A tryptophan on a helix, with leucines and acidic residues for neighbors and a strand alongside, marks this site on a DNA polymerase beta domain-containing protein from Bacteroidota. The binder is a nanobody. Every structure and binding outcome here is computed, and none is measured.

The target sequence: MDLMAILKERYSDFVELCRTHKVDKIYAFGSSVTNHFNPQKSDIDLVVKVDIDDPVDRGEALLSLWDNLEELFKRKVDLLTEDSIRNPYLKANINRTKKLIYDGEGEKVFV

The starting nanobody: QVQLQESGGGLVQAGGSLRLSCAASGNTDKIAIVGWYRQAPGKEREFVAAIDWGGSPIYADSVKGRFTISRDNAKNTVYLQMNSLKPEDTAVYYCASGANRYWGQGTQVTVSS

The two are predicted to dock like this:
Amino acid sequence: MDLMAILKERYSDFVELCRTHKVDKIYAFGSSVTNHFNPQKSDIDLVVKVDIDDPVDRGEALLSLWDNLEELFKRKVDLLTEDSIRNPYLKANINRTKKLIYDGEGEKVFV
Amino acid sequence: QVQLQESGGGLVQAGGSLRLSCAASGNTDKIAIVGWYRQAPGKEREFVAAIDWGGSPIYADSVKGRFTISRDNAKNTVYLQMNSLKPEDTAVYYCASGANRYWGQGTQVTVSS
Repeated sequence: MDLMAILKERYSDFVELCRTHKVDKIYAFGSSVTNHFNPQKSDIDLVVKVDIDDPVDRGEALLSLWDNLEELFKRKVDLLTEDSIRNPYLKANINRTKKLIYDGEGEKVFV
Repeated sequence: QVQLQESGGGLVQAGGSLRLSCAASGNTDKIAIVGWYRQAPGKEREFVAAIDWGGSPIYADSVKGRFTISRDNAKNTVYLQMNSLKPEDTAVYYCASGANRYWGQGTQVTVSS
């Protein structure tokens, strides 16, 4: 089952998870958003921003969010924040190919 | 399942440095986000730092500027470089993957005045 199919099947669970962790935006990138996605083997690559200012609360939310995303998707999730992308060529390539899958404004999932 | 093993703790004088390691084995797909926590005697476990897969760190204010978290994904190991150590940093330090899923057994850090 590919990423979009999982999001459709688990829509309410995904929205609830994002809301309880104060997710601002989630983007998918890499094989998660291409025609070469292998439902059995491909990792899910996500970039996330959470709307939490306190660093302790933000760190704990990211650890918890990662746990729950892997449980929801039943596969490896590579979870990054926008600040983790330090290589400018990699950052530009991710920004060119990434697709928004969740927007916390309006709690909208883009499938 | 992933197994996490901390090492690098010990006794150090105030102002000194230690480097902790958290080595992952088993299912090393389960270390996308790793955190360090610490627990001093008679106190609750507290968050110290976390690092995501791409290397972006988050620090508690009490250690910011003194501690540096890093990772070597080829070795499945996360490090905590602790500089300018203070007696109040004395604790058992734990690495964890996820909030409640996988924890190491801990390594003791004792900072003497």

Numbering runs sequentially along each chain, with no antibody scheme. At the start, the binder's I33 lies against the target's L62, L63, W66 and L79, while CDR2 hydrogen-bonds to target T81 and S84. In CDR3, R101 pairs with target D67 and E70. Each mutant is compared with the parent sequence, meaning the best design so far.

The predicted effect of I33Y/W53M/I58F/G98R on binding is a large reduction. No reliable pose emerges, so the new contacts are unknown. I33, W53 and I58 all made nonpolar contacts with the target, and G98 skimmed its helix. Tyrosine and arginine may be too bulky here, but the four changes cannot be separated.

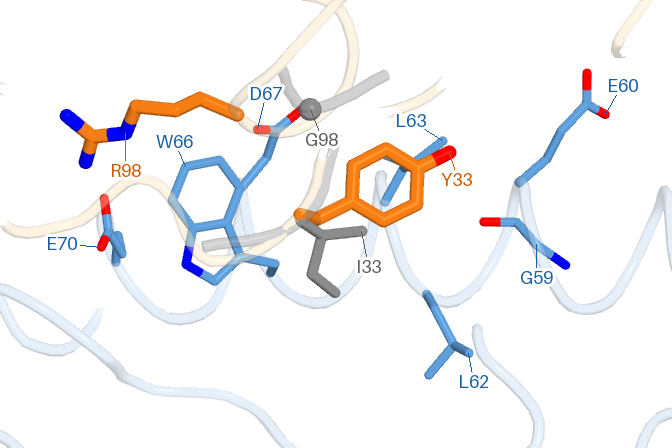
I33Y and G98R overlaid on the parent's pose near target L63, W66 and D67, with old side chains gray, new ones orange and target residues blue. These views use one predicted model apiece and draw its polar contacts as dashes; a bond that most other predictions lack is treated as absent in the text.

With K30R/G98N, modelled target engagement falls sharply, and the complex is again uncertain. Arginine keeps the charge that let K30 of CDR1 pair with target E70, so I suspect position 98, where asparagine adds a side chain close to the helix.

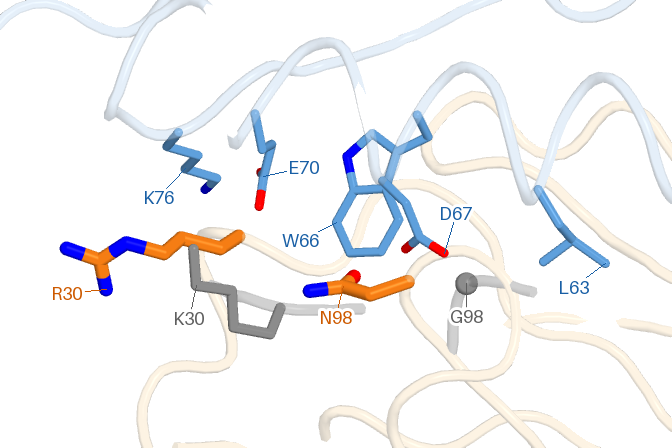
K30R and G98N overlaid on the parent's pose near target W66, D67 and E70.

The A32S/G54A mutant is predicted to bind better and becomes the parent sequence. In CDR1, S32 keeps alanine's contact with target W66 and adds a hydrogen bond to the backbone of L79, a plausible source of the gain. A54 in CDR2 only grazes the target, much as glycine did. Meanwhile, I33 loses its packing on target W66, and I58 its packing on R58.

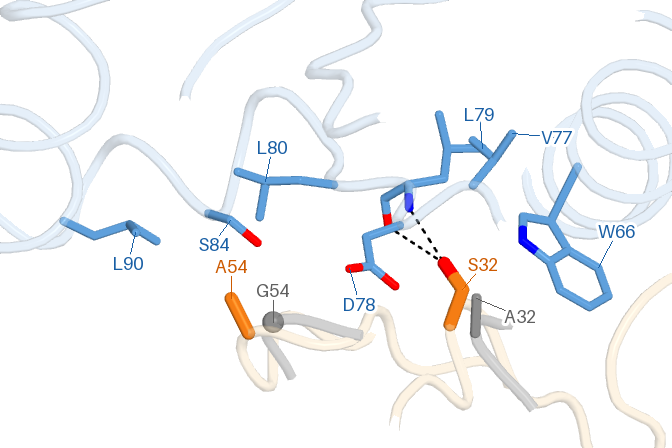
A32S and G54A among target W66, L79, L80 and S84.

K30Q/I31P/I33M/A99K is a keeper, with better predicted binding. K30 has no steady contact by now, and Q30 merely brushes target K76. P31 meets W66, which I31 did not, while flexible M33 holds L62 and L63 and trades L79 for W66. In CDR3, K99 retains target S64 but lacks alanine's L63 contact and backbone bond to D67 in this model. Better coverage of the tryptophan may explain the gain, and all four changes carry forward.

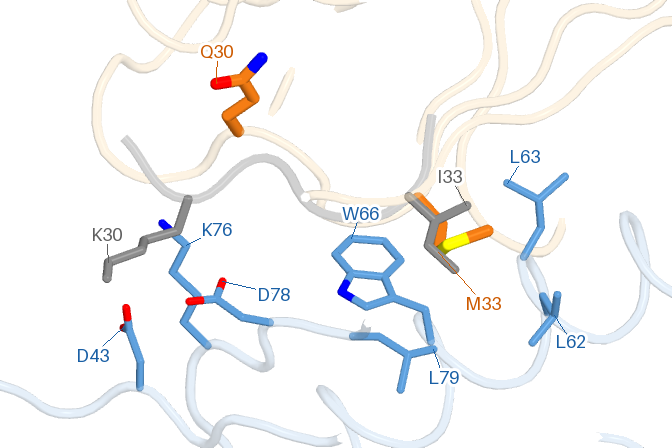
I33M and K30Q near target L62, L63, W66 and K76.

D52T/A54V/S97V/G98F severely compromises predicted affinity and leaves no trustworthy pose. It removes the CDR2 carboxylate that hydrogen-bonds to target T81 and S84, and enlarges three small residues lying just at the target surface. Lost bonds or crowding could each be responsible.

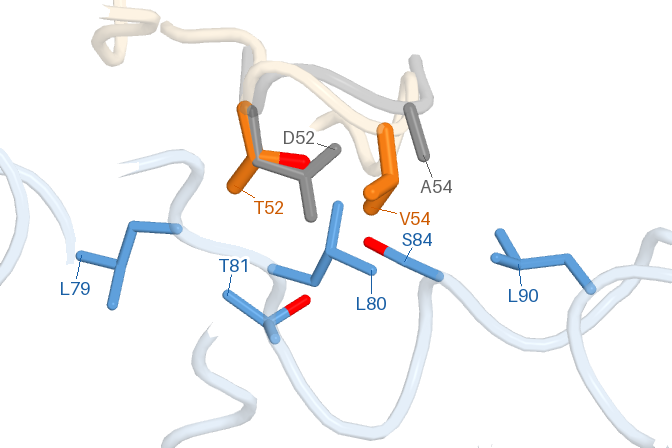
D52T and A54V overlaid on the parent's pose beside target L80, T81 and S84.

For G35N/S97L, the computed effect is a steep drop in binding, with no dependable placement. The binder's G35 and S97 only skim target L63 and W66, respectively. A light contact need not mean spare room, and larger residues may disturb the interface or the nanobody's own packing.

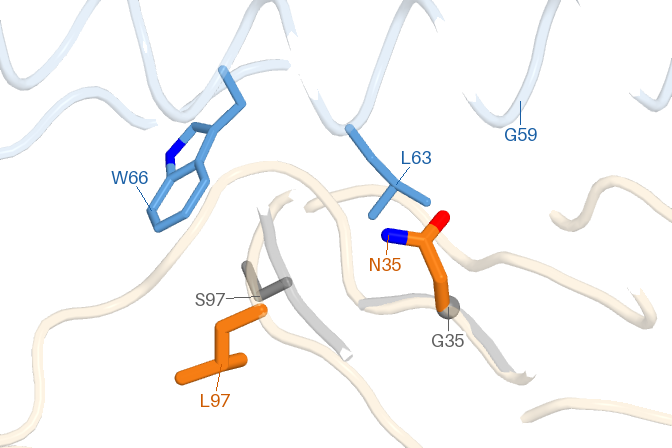
S97L and G35N overlaid on the parent's pose near target L63 and W66.

Under V34N/W53L, predicted engagement improves, and this becomes the parent sequence. N34 grazes target L63 just as valine did, while position 53 shifts its packing from L80 to D78. The binder's S32 gains contact with D78 and a hydrogen bond to the V77 backbone, and its D29 packs against K76. Perhaps shedding the bulky indole lets CDR1 settle against the strand, though neither change is tested alone.

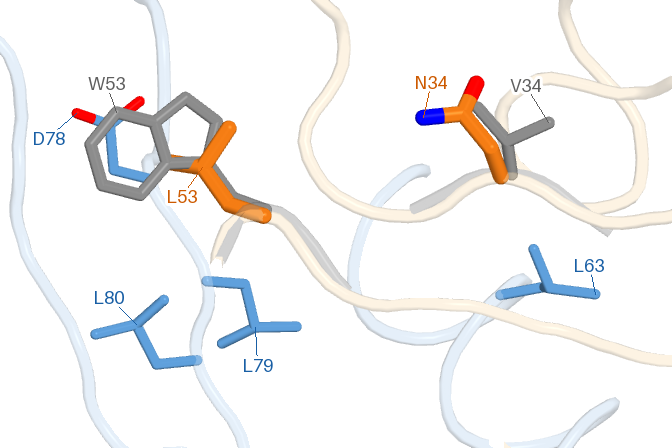
W53L and V34N with target L63, D78 and L80.

The P31Y/A54V mutant is expected to bind worse than the parent sequence. Tyrosine only brushes target W66, where proline sat firmly. V54 gains packing on target L80, and R101 gains W66 and a salt bridge to D67, but S32 loses its V77 bond and D52 its packing on T81. The added contacts apparently do not repay the looser fit along the strand.

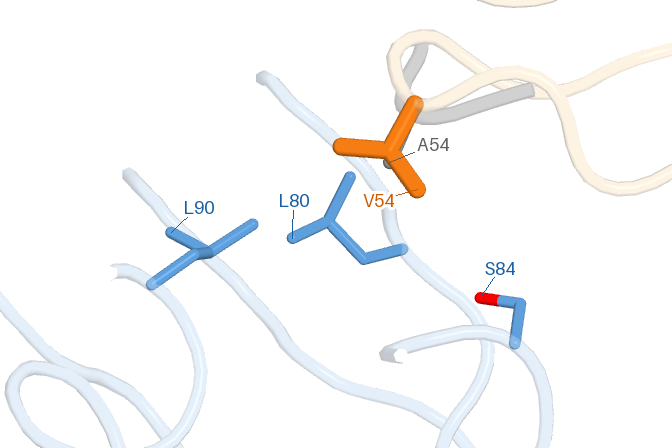
A54V beside target L80, S84 and L90.

N34D/L53K is one to drop, with far weaker predicted binding. K53 makes a salt bridge to target D78, where leucine packed, but also comes near the positive K76. D34 loses asparagine's slight touch on L63. The binder's D29 lets go of K76, and S32 stops packing on D78 and L79, which suggests that the new charges unsettle CDR1.

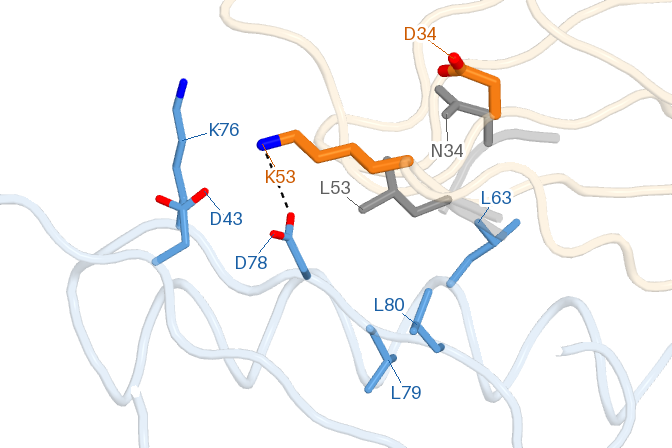
L53K and N34D near target L63, K76 and D78.

A50F/D52K/K99E/N100H cuts predicted affinity drastically, and no credible complex forms. In the current parent sequence, K99 pairs with target E60, and the backbones of K99 and N100 bond to D67. Glutamate would likely be repelled there. The mutant also gives up the D52 side chain's hydrogen bonds and puts a large ring where A50 meets target L63.

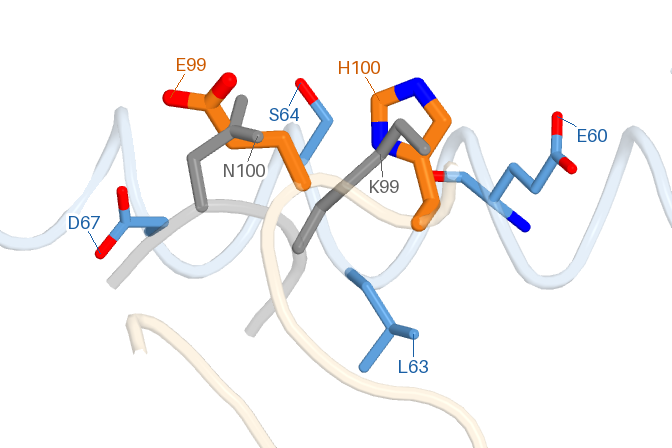
K99E and N100H beside target E60, S64 and D67.

The modelled effect of S32D/D52N is a major loss of binding, with the pose unresolved. S32 fits against target W66 and bonds to the V77 and L79 backbone. Aspartate cannot donate hydrogen bonds as serine does, and would bring its charge near target D78. Asparagine at 52 keeps the shape but loses the charge facing T81 and S84.

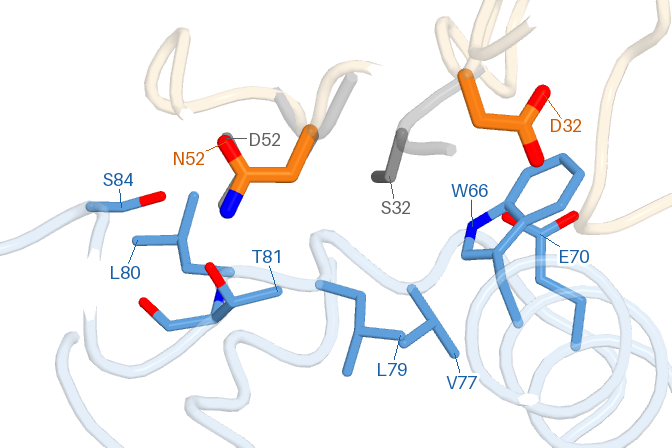
D52N and S32D overlaid on the parent's pose near target W66, V77, L79 and T81.

For D52N/L53I, computed engagement is greatly reduced, again without a reliable pose. Both changes look conservative, but asparagine replaces an accepting oxygen with a donor group, and isoleucine branches nearer the backbone than the leucine resting on target D78. The recurrence of D52N points toward the carboxylate without isolating it.

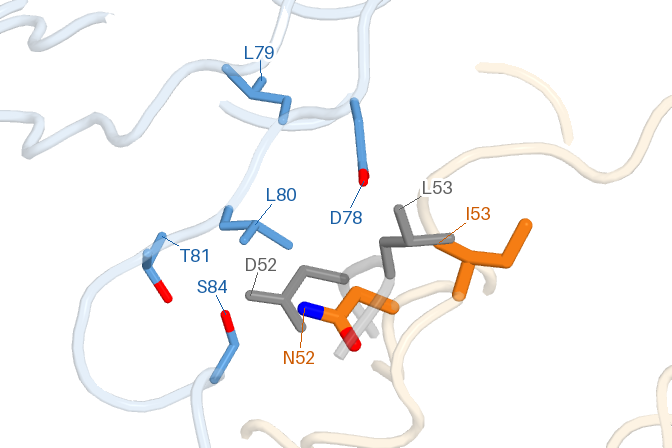
D52N and L53I with target D78, T81 and S84.

The S56N/G98D mutant is predicted to bind far worse and cannot be placed with confidence. S56 of CDR2 rests against target S84, where asparagine may fit poorly. Aspartate at 98 would bring both bulk and a like charge toward target D67.

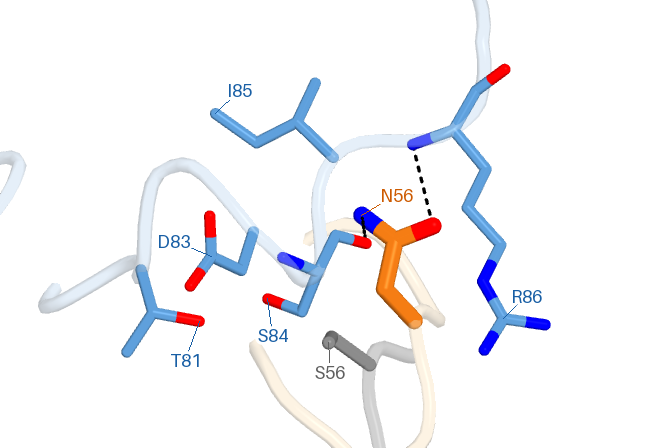
S56N near target T81, D83 and S84.

I58S/S97Y/G98S/K99R is set aside, its predicted binding much weaker and its pose uncertain. Serine gives up I58's nonpolar cover of target P55 and G59, while positions 97 and 98 both grow beside W66 and D67. Arginine preserves the charge facing target E60, though perhaps not the fit.

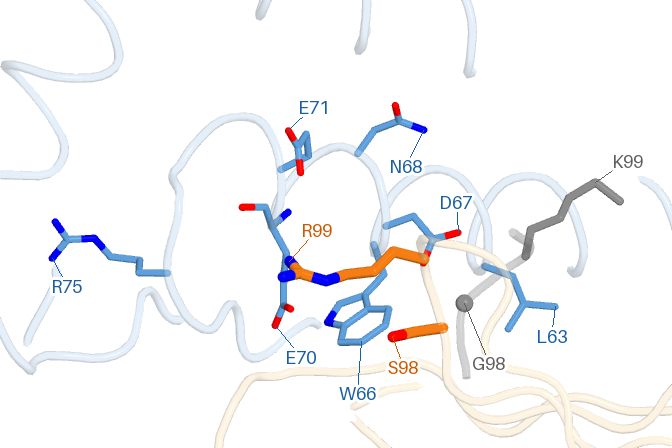
K99R and G98S overlaid on the parent's pose near target L63, W66 and D67.

D52L/N100K heavily compromises computed affinity, yielding no convincing complex. Leucine's side chain cannot hydrogen-bond to target T81 or S84. N100 binds target D67 through its backbone, which lysine could in principle also do, so position 52 is the likelier cause.

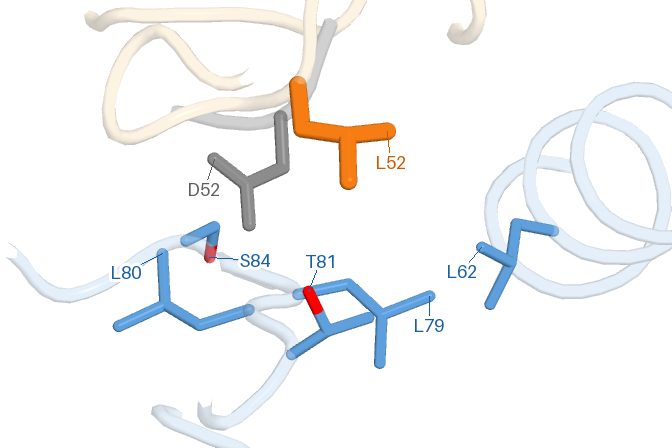
D52L beside target L80, T81 and S84.

The expected effect of N34D/A50S is a large fall in binding, with no settled pose. Both binder positions lie by target L63, N34 lightly and A50 in direct contact. A charge and a hydroxyl are probably poor company for that leucine.

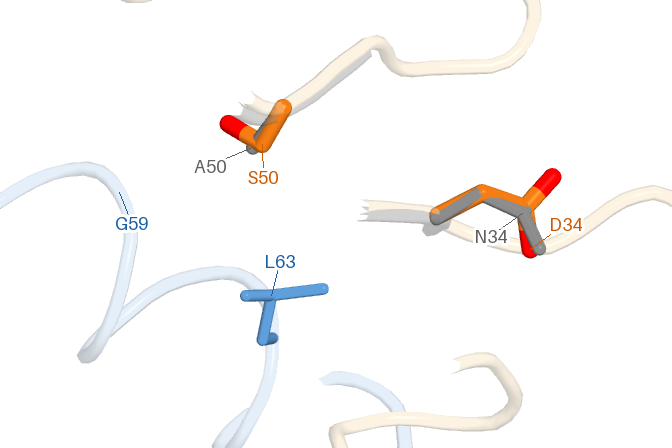
A50S and N34D overlaid on the parent's pose near target G59 and L63.

With N34R/S56H/Y59L/Y102V, predicted engagement drops far below that of the parent sequence, and the pose is unreliable. Arginine and histidine add bulk by target L63 and S84. The binder's Y59 only grazed P55, and Y102 had no steady partner, so contacts say little about those two changes.

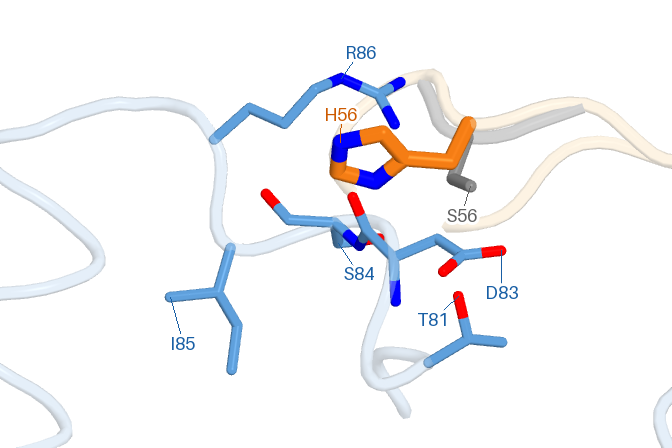
S56H overlaid on the parent's pose near target D83, S84 and R86.

The G35L/D52K/I58F/G98S mutant binds far worse in the prediction, with no well-defined complex. It enlarges two glycines near target L63, reverses the charge facing T81 and S84, and puts a ring where I58 covered P55 and G59. Any of these could spoil the fit.

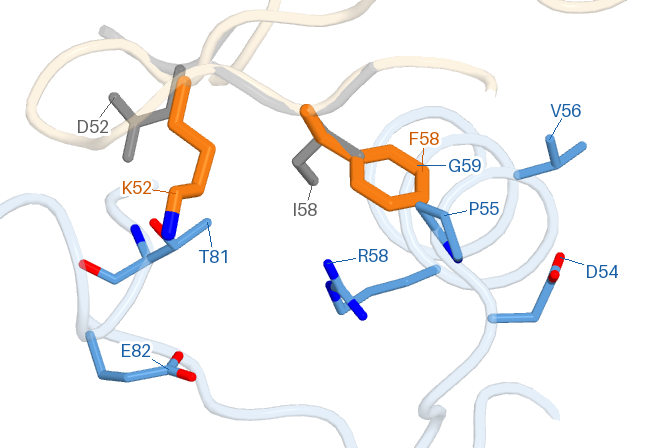
D52K and I58F overlaid on the parent's pose near target P55, G59 and T81.

The best design overall carries K30Q/I31P/A32S/I33M/V34N/W53L/G54A/A99K. It is predicted to bind far better than the start, with a confidently modelled interface.

Its sequence: QVQLQESGGGLVQAGGSLRLSCAASGNTDQPSMNGWYRQAPGKEREFVAAIDLAGSPIYADSVKGRFTISRDNAKNTVYLQMNSLKPEDTAVYYCASGKNRYWGQGTQVTVSS

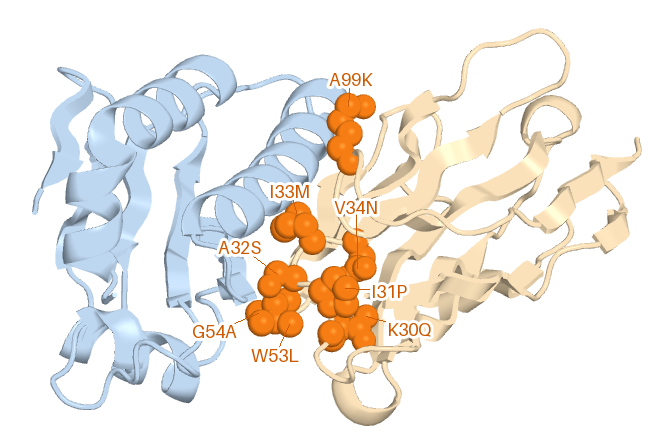
The final complex, with the target pale blue, the binder pale orange and side chains that differ from the start as orange spheres.

For this target, the predictions favor nonpolar cover along the helix. The binder's P31 and M33 sit on W66, while M33, Y37, F47 and A50 surround L63, and I58 covers P55 and G59. Along the strand, they favor a small hydroxyl at binder position 32 for the V77 and L79 backbone, leucine at 53 against D78, and aspartate at 52 for T81 and S84. The helix's acids suit positive partners, with binder K99 at E60 and R101 at E70, while the CDR3 backbone bonds to D67.

The predictions argue against replacing the binder's D52 or G98, enlarging G35, A50, S56 or S97, and putting acids at 32, 34 or 99. Every such mutant fares far worse, but each carries other changes too, so these cautions are inferences from combinations.